The target was the pyridoxamine 5'-phosphate oxidase putative domain-containing protein from Aeromicrobium.

Target sequence: MNRTDLVAELAKKSGLVWISYAGHTRAVWHEWIDGAVCVVAGGTEQPLPDIERHDTVILSLRSKSTRALVAEVKARVEVVTPDSEHWDAVTLALKAGRLNLADGDHAIERWATESVVVRLVPTDEISLPDQITTSIRHTSPHLTR

Starting minibinder sequence: GYNETIVSTYFLDDVFDIIFAQPGIIFYVEKRSSDRVLVRVYSDKESTRRHTIDLIERFVAEN

Computed backbone of the complex, before any changes:
């Protein structure tokens, strides 16, 4: 599997991603839609201060099965406004990921006024951390508690 | 206000599952080291933020 396919598979299969920018390293929930990691932030959603002011971020992708970091990728930040062609697909997918929200039917309206929706589009600048190289020698996570 | 805990990155997916079962929570998850994460839970209801942190810590202790 090439590195671009690995990034897509990890982003699609994981329910979270690390985002690093401006001295922040934060884990967020996301959806993988049309080749991008999509998130909603701010307001009553997970805080990613000033993410819309950055051209790029670093995404760190982990395997849910091994619970370890697998890949890091530089991603371009694209803001998705309500008039964007991406708005409907992105916000419907994000809403579907949070089906148990009390205001579920009104979440997209709230996001349009209170939050920032972004697509984080992976570039080909992908690195594989040393942990992948040594993963077969890791002890059980239960033994490292 | 907020409550917080520090847990192993091993439990990060479980932390997210727990948080998303708790409506109305603002949360903040930040890396502290290669194997530790800070989890902060914000709510104006102290009982809600304490309960959420208790659930996380109980899960970690039991697994």
């Amino acid at each position: 599997m090439n590195r671009t396919d690995l990034v897509a598979e990890l982003a699609k299969k994981s329910g979270l991603v690390w985002i690093s920018y401006a001295g922040h390293t934060r884990a967020v929930w996301h959806e993988w839609i049309d080749g991008a990691v999509c998130v909603v932030a701010g307001g009553t959603e997970q805080p990613l201060p000033d993410i819309e002011r950055h051209d790029t971020v670093i995404l760190s992708l982990r395997s849910k099965s091994t619970r370890a970091l697998v890949a890091e990728v530089k991603a371009r930040v694209e803001v998705v406004t309500p008039d964007s062609e991406h708005w409907d697909a992105v916000t419907l997918a994000l809403k579907a990921g949070r089906l148990n929200l009390a205001d579920g039917d009104h979440a997209i309206e709230r996001w349009a006024t209170e939050s920032v929706v972004v697509r984080l589009v992976p570039t080909d600048e992908i690195s594989l951390p040393d942990q992948i190289t040594t993963s077969i020698r890791h002890t059980s996570p239960h033994l490292t508690r | 206000g907020y409550n917080e805990t520090i847990v192993s990155t091993y439990f990060l997916d479980d932390v997210f599952d727990i948080i998303f079962a708790q409506p109305g929570i603002i949360f903040y998850v930040e890396k502290r080291s290669s194997d530790r994460v800070l989890v902060r839970v914000y709510s104006d209801k102290e009982s809600t933020r304490r309960h959420t942190i208790d659930l996380i810590e109980r899960f970690v202790a039991e697994n």

All structures and outcomes here were computed, so each verdict reflects a predicted interface and not a measured affinity.

Trial 1 made the replacements T9D and Y10N in a binder loop and came out far behind the starting design in the prediction. Both positions kept their backbone hydrogen bonds, to target R62 and R67 respectively, but asparagine did not lie against R67 as the tyrosine had. The binder shifted, and its L12 lost contact with target A27. Losing the aromatic ring may have mattered, although neither replacement was tested alone. The starting design remained the parent sequence.

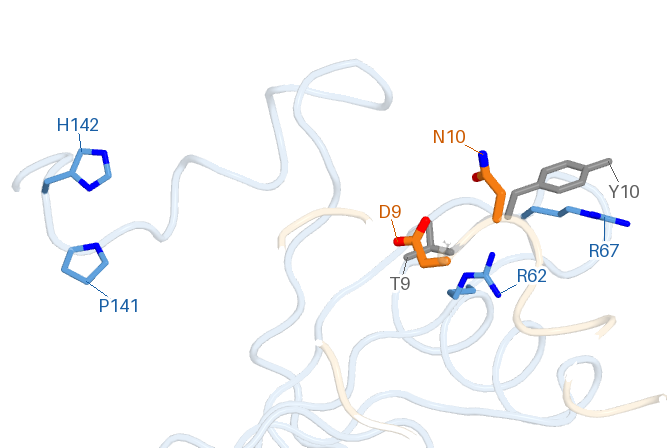
T9D and Y10N, with old side chains in gray, new ones in orange, and target R62, R67, P141 and H142 in blue. These views use one predicted model apiece and draw its polar contacts as dashes; the discussion ignores those that don't recur across predictions.

Trial 2 combined D14E in the binder's first helix with Y28T in its second strand, and was superior by the score. E14 preserved the salt bridge to target R67, while T28 touched target P47 but lacked the tyrosine's contact with R26. As the binder shifted, its D13 and I26 reached target L16 and P47 respectively, and its E30 gained a hydrogen bond to the backbone of target T25. Binder T9, D13 and F27 lost contacts with target R62, K64 and W29 respectively. The new seating may explain the gain, but neither replacement could be credited alone. Both entered the parent sequence.

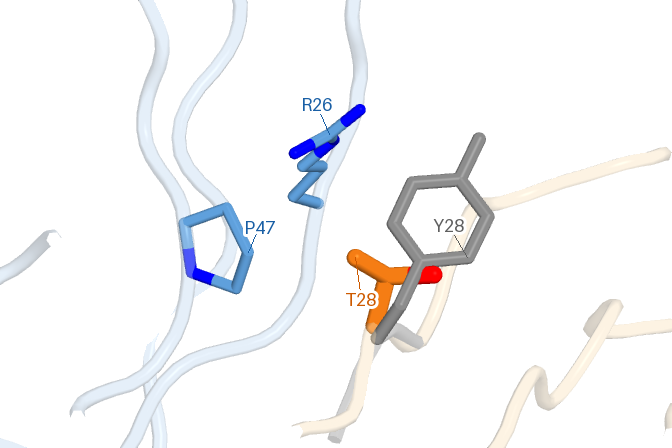
Y28T beside target R26 and P47.

In trial 3, E30S in the second strand was expected to hurt greatly. Glutamate had rested against target R26, formed a salt bridge with it and hydrogen-bonded to the T25 backbone. The short, neutral serine held no lasting contact, and the binder docked differently, suggesting that the charge pair helped position the strand. E30 was retained.

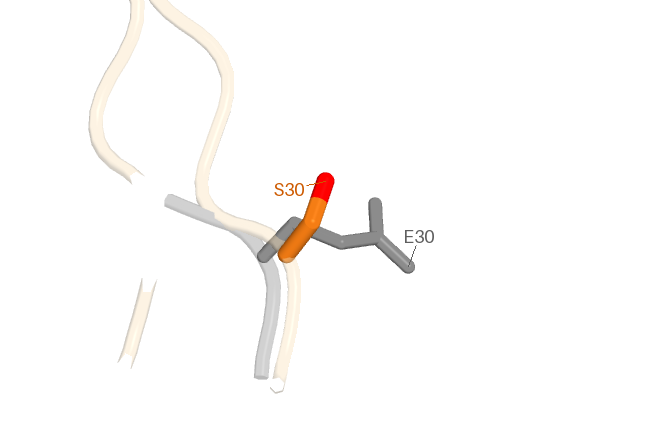
E30S, with the old binder laid onto the new pose and no target residue near enough to draw.

Trial 4, R36N in the third strand, came out level with the parent sequence and was not kept. Neither side chain engaged the target consistently. A new backbone hydrogen bond between binder N63 and target H142 brought no evident benefit.

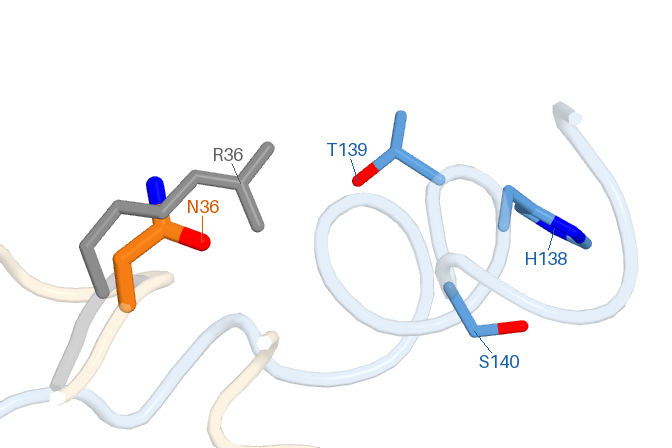
R36N with target H138, T139 and S140.

Trial 5 paired E14Y with E30L and was far inferior by the score. Tyrosine lay against target R62 and R67 but could not reproduce the salt bridge to R67, while leucine lost the contacts with target T25 and R26. The binder adopted another pose, plausibly because two acid–arginine pairs disappeared at once. Both replacements were dropped.

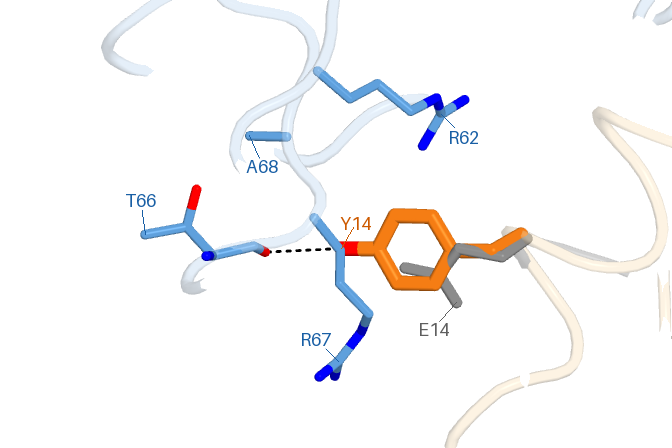
E14Y with target R62, T66, R67 and A68, the old binder superimposed on the new pose.

For trial 6, D35N in a binder loop and the adjacent R36E were expected to make little difference. Neither position had a stable target contact before or after, which probably explains why even a charge reversal was tolerated. The parent sequence stood.

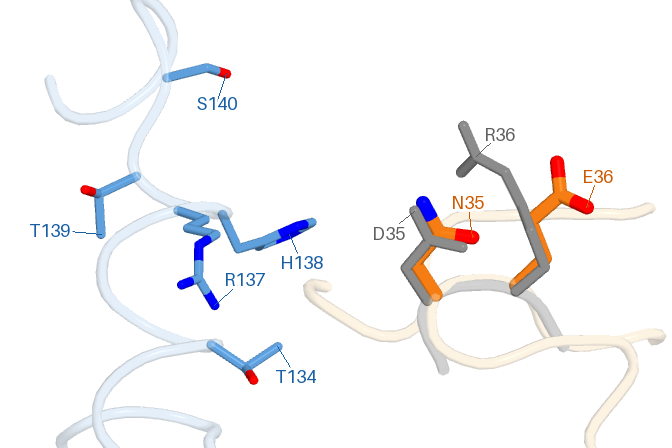
D35N and R36E with target T134 and R137 through S140.

Trial 7 introduced T9I and D13L, and fell far behind in the prediction. Binder T9 had only grazed target R62, whereas D13, in the first helix, had formed a salt bridge with it and touched L16. Neither hydrophobic newcomer found a steady partner, and the binder sat differently. The lost salt bridge seemed the likelier cause, though this trial did not separate the two replacements. Neither was kept.

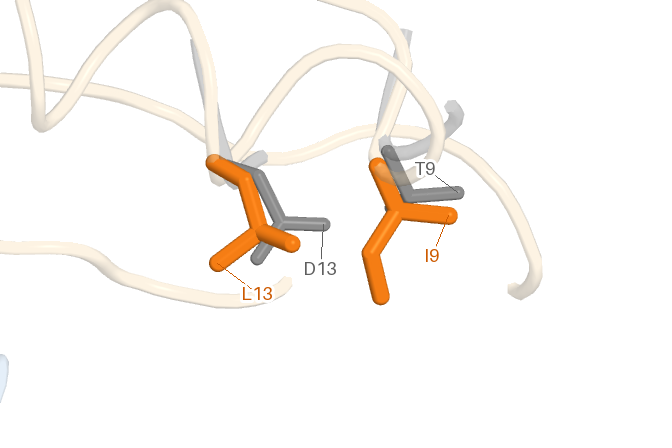
T9I and D13L, with the old binder overlaid on the new pose and no target residue within drawing range.

In trial 8, I26L in the second strand left the score about unchanged. Isoleucine had touched T44 and P47 in a target loop, and leucine reached only P47, so the T44 contact appeared dispensable. The parent sequence kept I26.

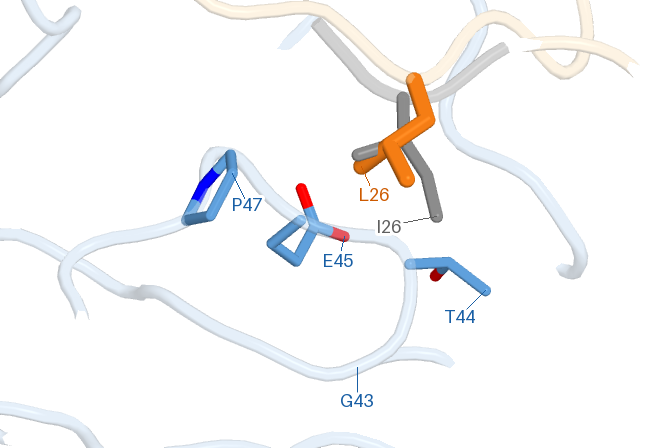
I26L beside target G43, T44, E45 and P47.

Trial 9 placed S8N in the first strand and A61K in the second helix, and roughly tied with the parent sequence. Neither site made a persistent target contact with its old or new side chain. The pair was not carried forward.

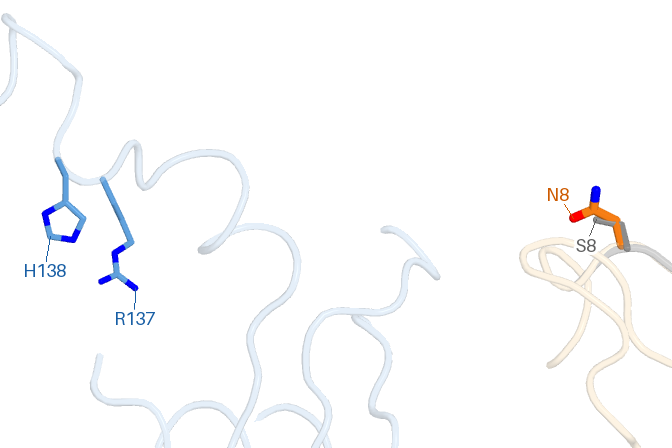
S8N with target R137 and H138.

Trial 10, with E14T and the second-helix replacement E62D, was expected to hurt severely. Threonine gave up the salt bridge to target R67 and, in a different pose, touched target W18. Binder D62 gained a backbone hydrogen bond to target K64 where the glutamate had held no regular contact. As in trial 5, the result was consistent with a need for an acid at binder position 14, without isolating it. The parent sequence was unchanged.

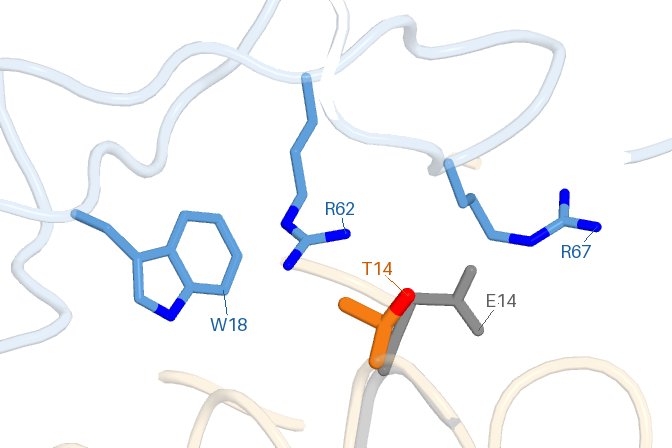
E14T with target W18, R62 and R67, the old binder laid onto the new pose.

Trial 11 combined A21H, E30W and E62H, came out far behind in the prediction and was set aside. Binder A21 had only brushed target N100, and binder E62 had no consistent partner, but E30 had engaged target T25 and R26. The variant could not be placed reliably, so its contacts were unknown. Given trial 3, removal of the acid at position 30 was a plausible contributor.

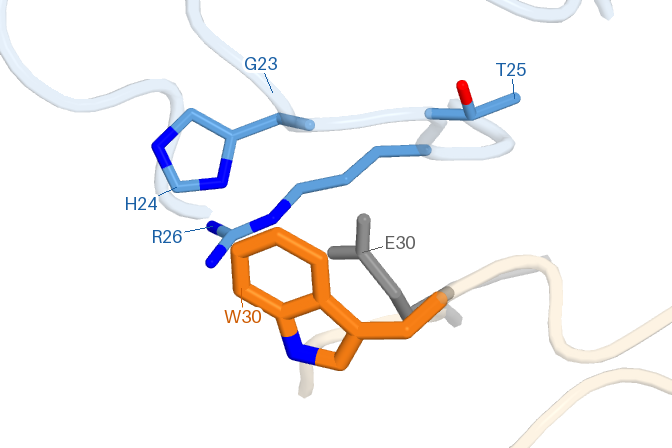
E30W with target G23 through R26, the variant laid onto the earlier design's pose.

Trial 12 made the single replacement E30D, which came out ahead in the prediction. Aspartate kept the salt bridge to target R26 while giving up glutamate's packing against it and the hydrogen bond to the T25 backbone. This suggested that the charge was the important feature. The shorter acid may have suited the spacing better, though the contacts alone did not explain the gain. D30 joined the parent sequence.

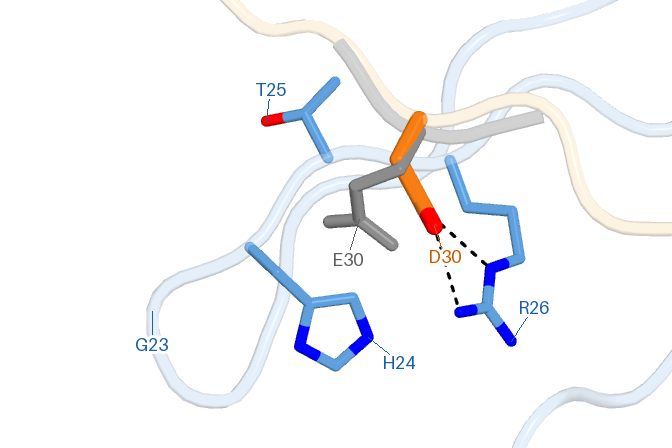
E30D beside target G23, H24, T25 and R26.

In trial 13, F20E in the first helix was about neutral by the score. Phenylalanine had lain against target W29 and R98, whereas glutamate formed a salt bridge with R98 and a backbone hydrogen bond to N100. The polar contacts apparently offset the lost packing. F20 stayed in the parent sequence.

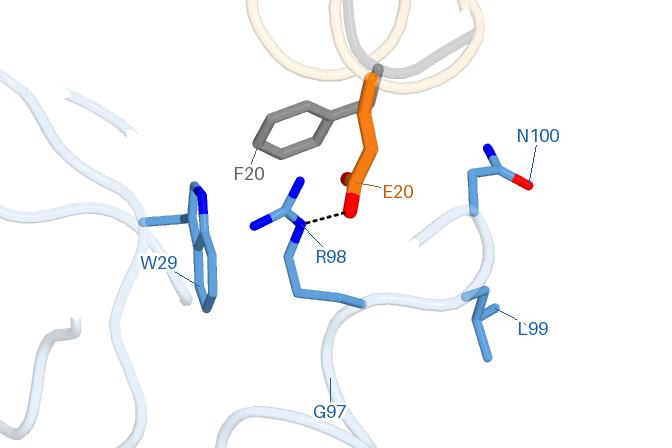
F20E with target W29 and G97 through N100.

Trial 14 put F11D in the loop before the first helix and was inferior by the score. Phenylalanine had made only glancing contact with target R67. Aspartate formed salt bridges with both K64 and R67, but in a different binding pose, so added charge pairs did not guarantee a better predicted interface. The replacement was rejected.

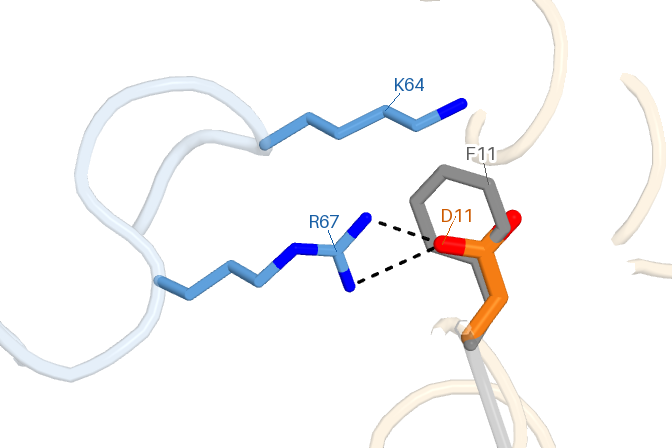
F11D with target K64 and R67, the old binder overlaid on the new pose.

Trial 15 tried F11Q at the same site and landed far behind in the prediction. No dependable pose emerged for the variant. The marginal contact with target R67 hardly explained why both polar replacements fared poorly, and the ring may instead have supported the binder's own loop. F11 was retained.

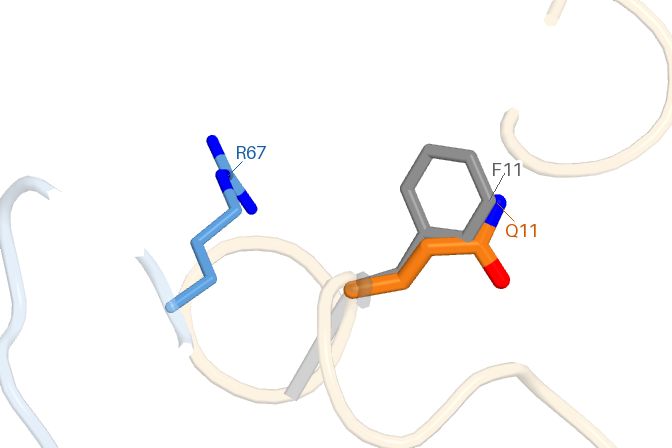
F11Q with target R67, the variant superimposed on the earlier design's pose.

Trial 16 joined T28V with R36E and was expected neither to help nor to hurt. In this parent sequence, T28 touched both R26 and P47 of the target, and the similarly shaped valine did the same despite a shift in pose. The threonine hydroxyl therefore seemed unnecessary. Binder position 36 again had no stable partner, and neither replacement was adopted.

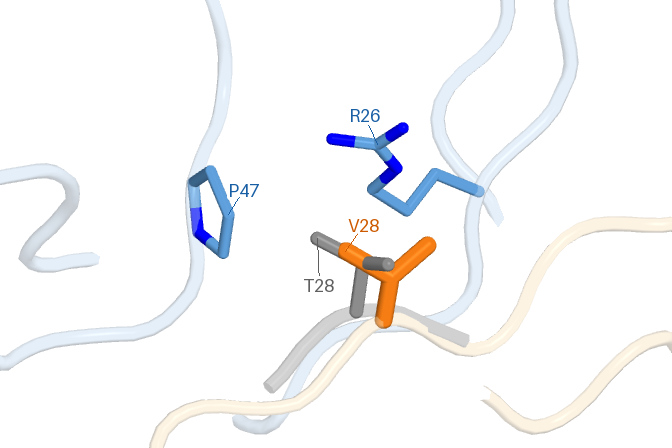
T28V beside target R26 and P47.

Trial 17 brought together D13E, F20L and D35N, a combination expected to help. E13 kept the salt bridge to target R62 and the contact with L16, and its longer side chain also lay against R62 and K64. L20 preserved the contacts with target W29 and R98, while N35, like the aspartate before it, had no lasting contact. Binder L12 lost its contact with target A27. The gain could not be assigned to one replacement, and all three entered the parent sequence.

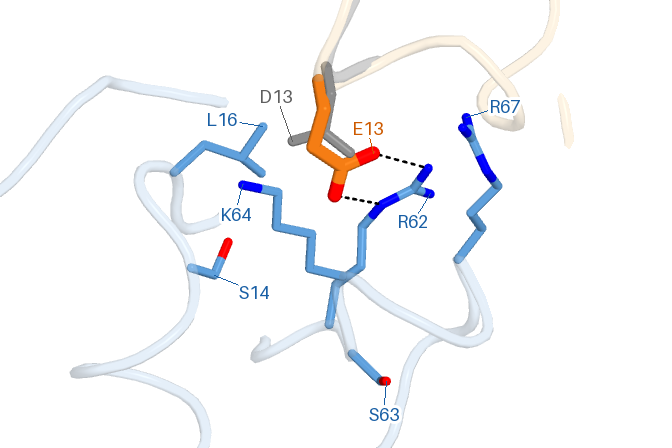
D13E with target S14, L16, R62, S63, K64 and R67.

Trial 18 reversed one of these with E13D and came out about even. Aspartate retained the salt bridge to target R62 and the contact with K64, but no longer packed against L16 or R62. Either acid thus seemed adequate, and glutamate's extra reach was unlikely to explain the previous gain by itself. E13 remained.

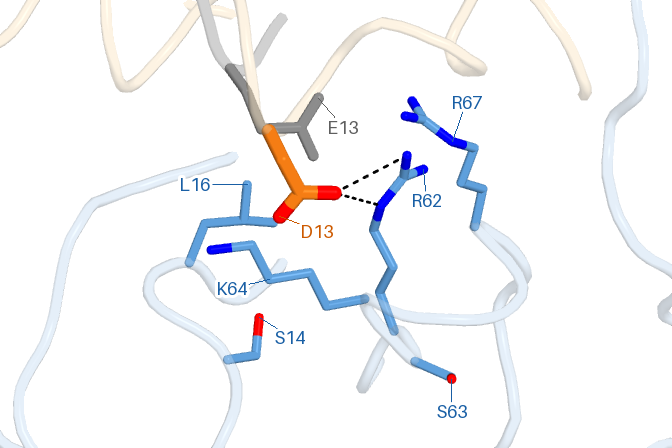
E13D with target S14, L16, R62, S63, K64 and R67.

In trial 19, E13W was far inferior by the score and was not kept. Tryptophan maintained none of glutamate's contacts with target L16, R62 and K64, and the binder moved to another pose. Loss of the charge, perhaps compounded by bulk, was the likely cause, in line with the D13L variant of trial 7.

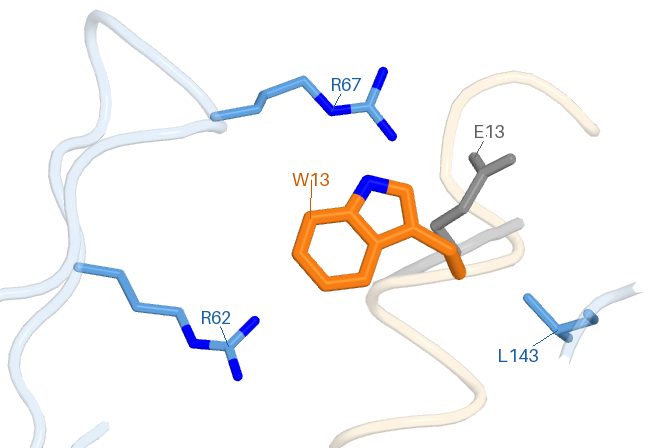
E13W with target R62, R67 and L143, the old binder laid onto the new pose.

The best design overall came from trial 17. It carried D13E, D14E, F20L, Y28T, E30D and D35N, came out far ahead of the start in the prediction, and had a confidently modelled interface.

Final sequence: GYNETIVSTYFLEEVFDIILAQPGIIFTVDKRSSNRVLVRVYSDKESTRRHTIDLIERFVAEN

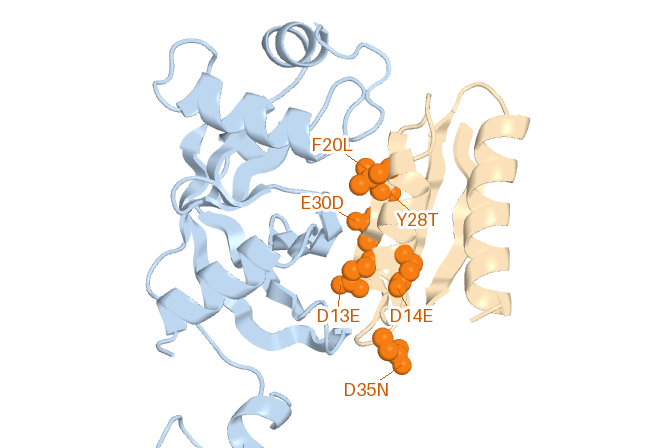
The final complex, with the target in pale blue, the binder in pale orange and side chains that differ from the start as orange spheres.

Against this target, the predictions favored acids at binder positions 13, 14 and 30, paired with target R62, R67 and R26 respectively. Either acid served at 13, glutamate was carried at 14 without being tested alone, and aspartate was preferred at 30. Nonpolar packing accompanied these charges, with binder L12 on target L16 and W18, binder F16 on target L16 and A27 through W29, and binder V37 on target W18. Binder V29 and K31 paired backbone to backbone with target A27 and T25, although none of these five binder positions was varied. Binder T9 and Y10 added backbone hydrogen bonds to target R62 and R67.

The predictions allowed isoleucine or leucine at binder position 26 and a small branched residue at 28, both against target P47. Position 20 accepted either a hydrophobic side chain on target W29 and R98 or an acid paired with R98, while replacements at binder positions 8, 35, 36 and 61 appeared to matter little. The predictions disfavored polar replacements of binder F11, the T9D and Y10N pair, and every variant that removed one of the three arginine-facing acids.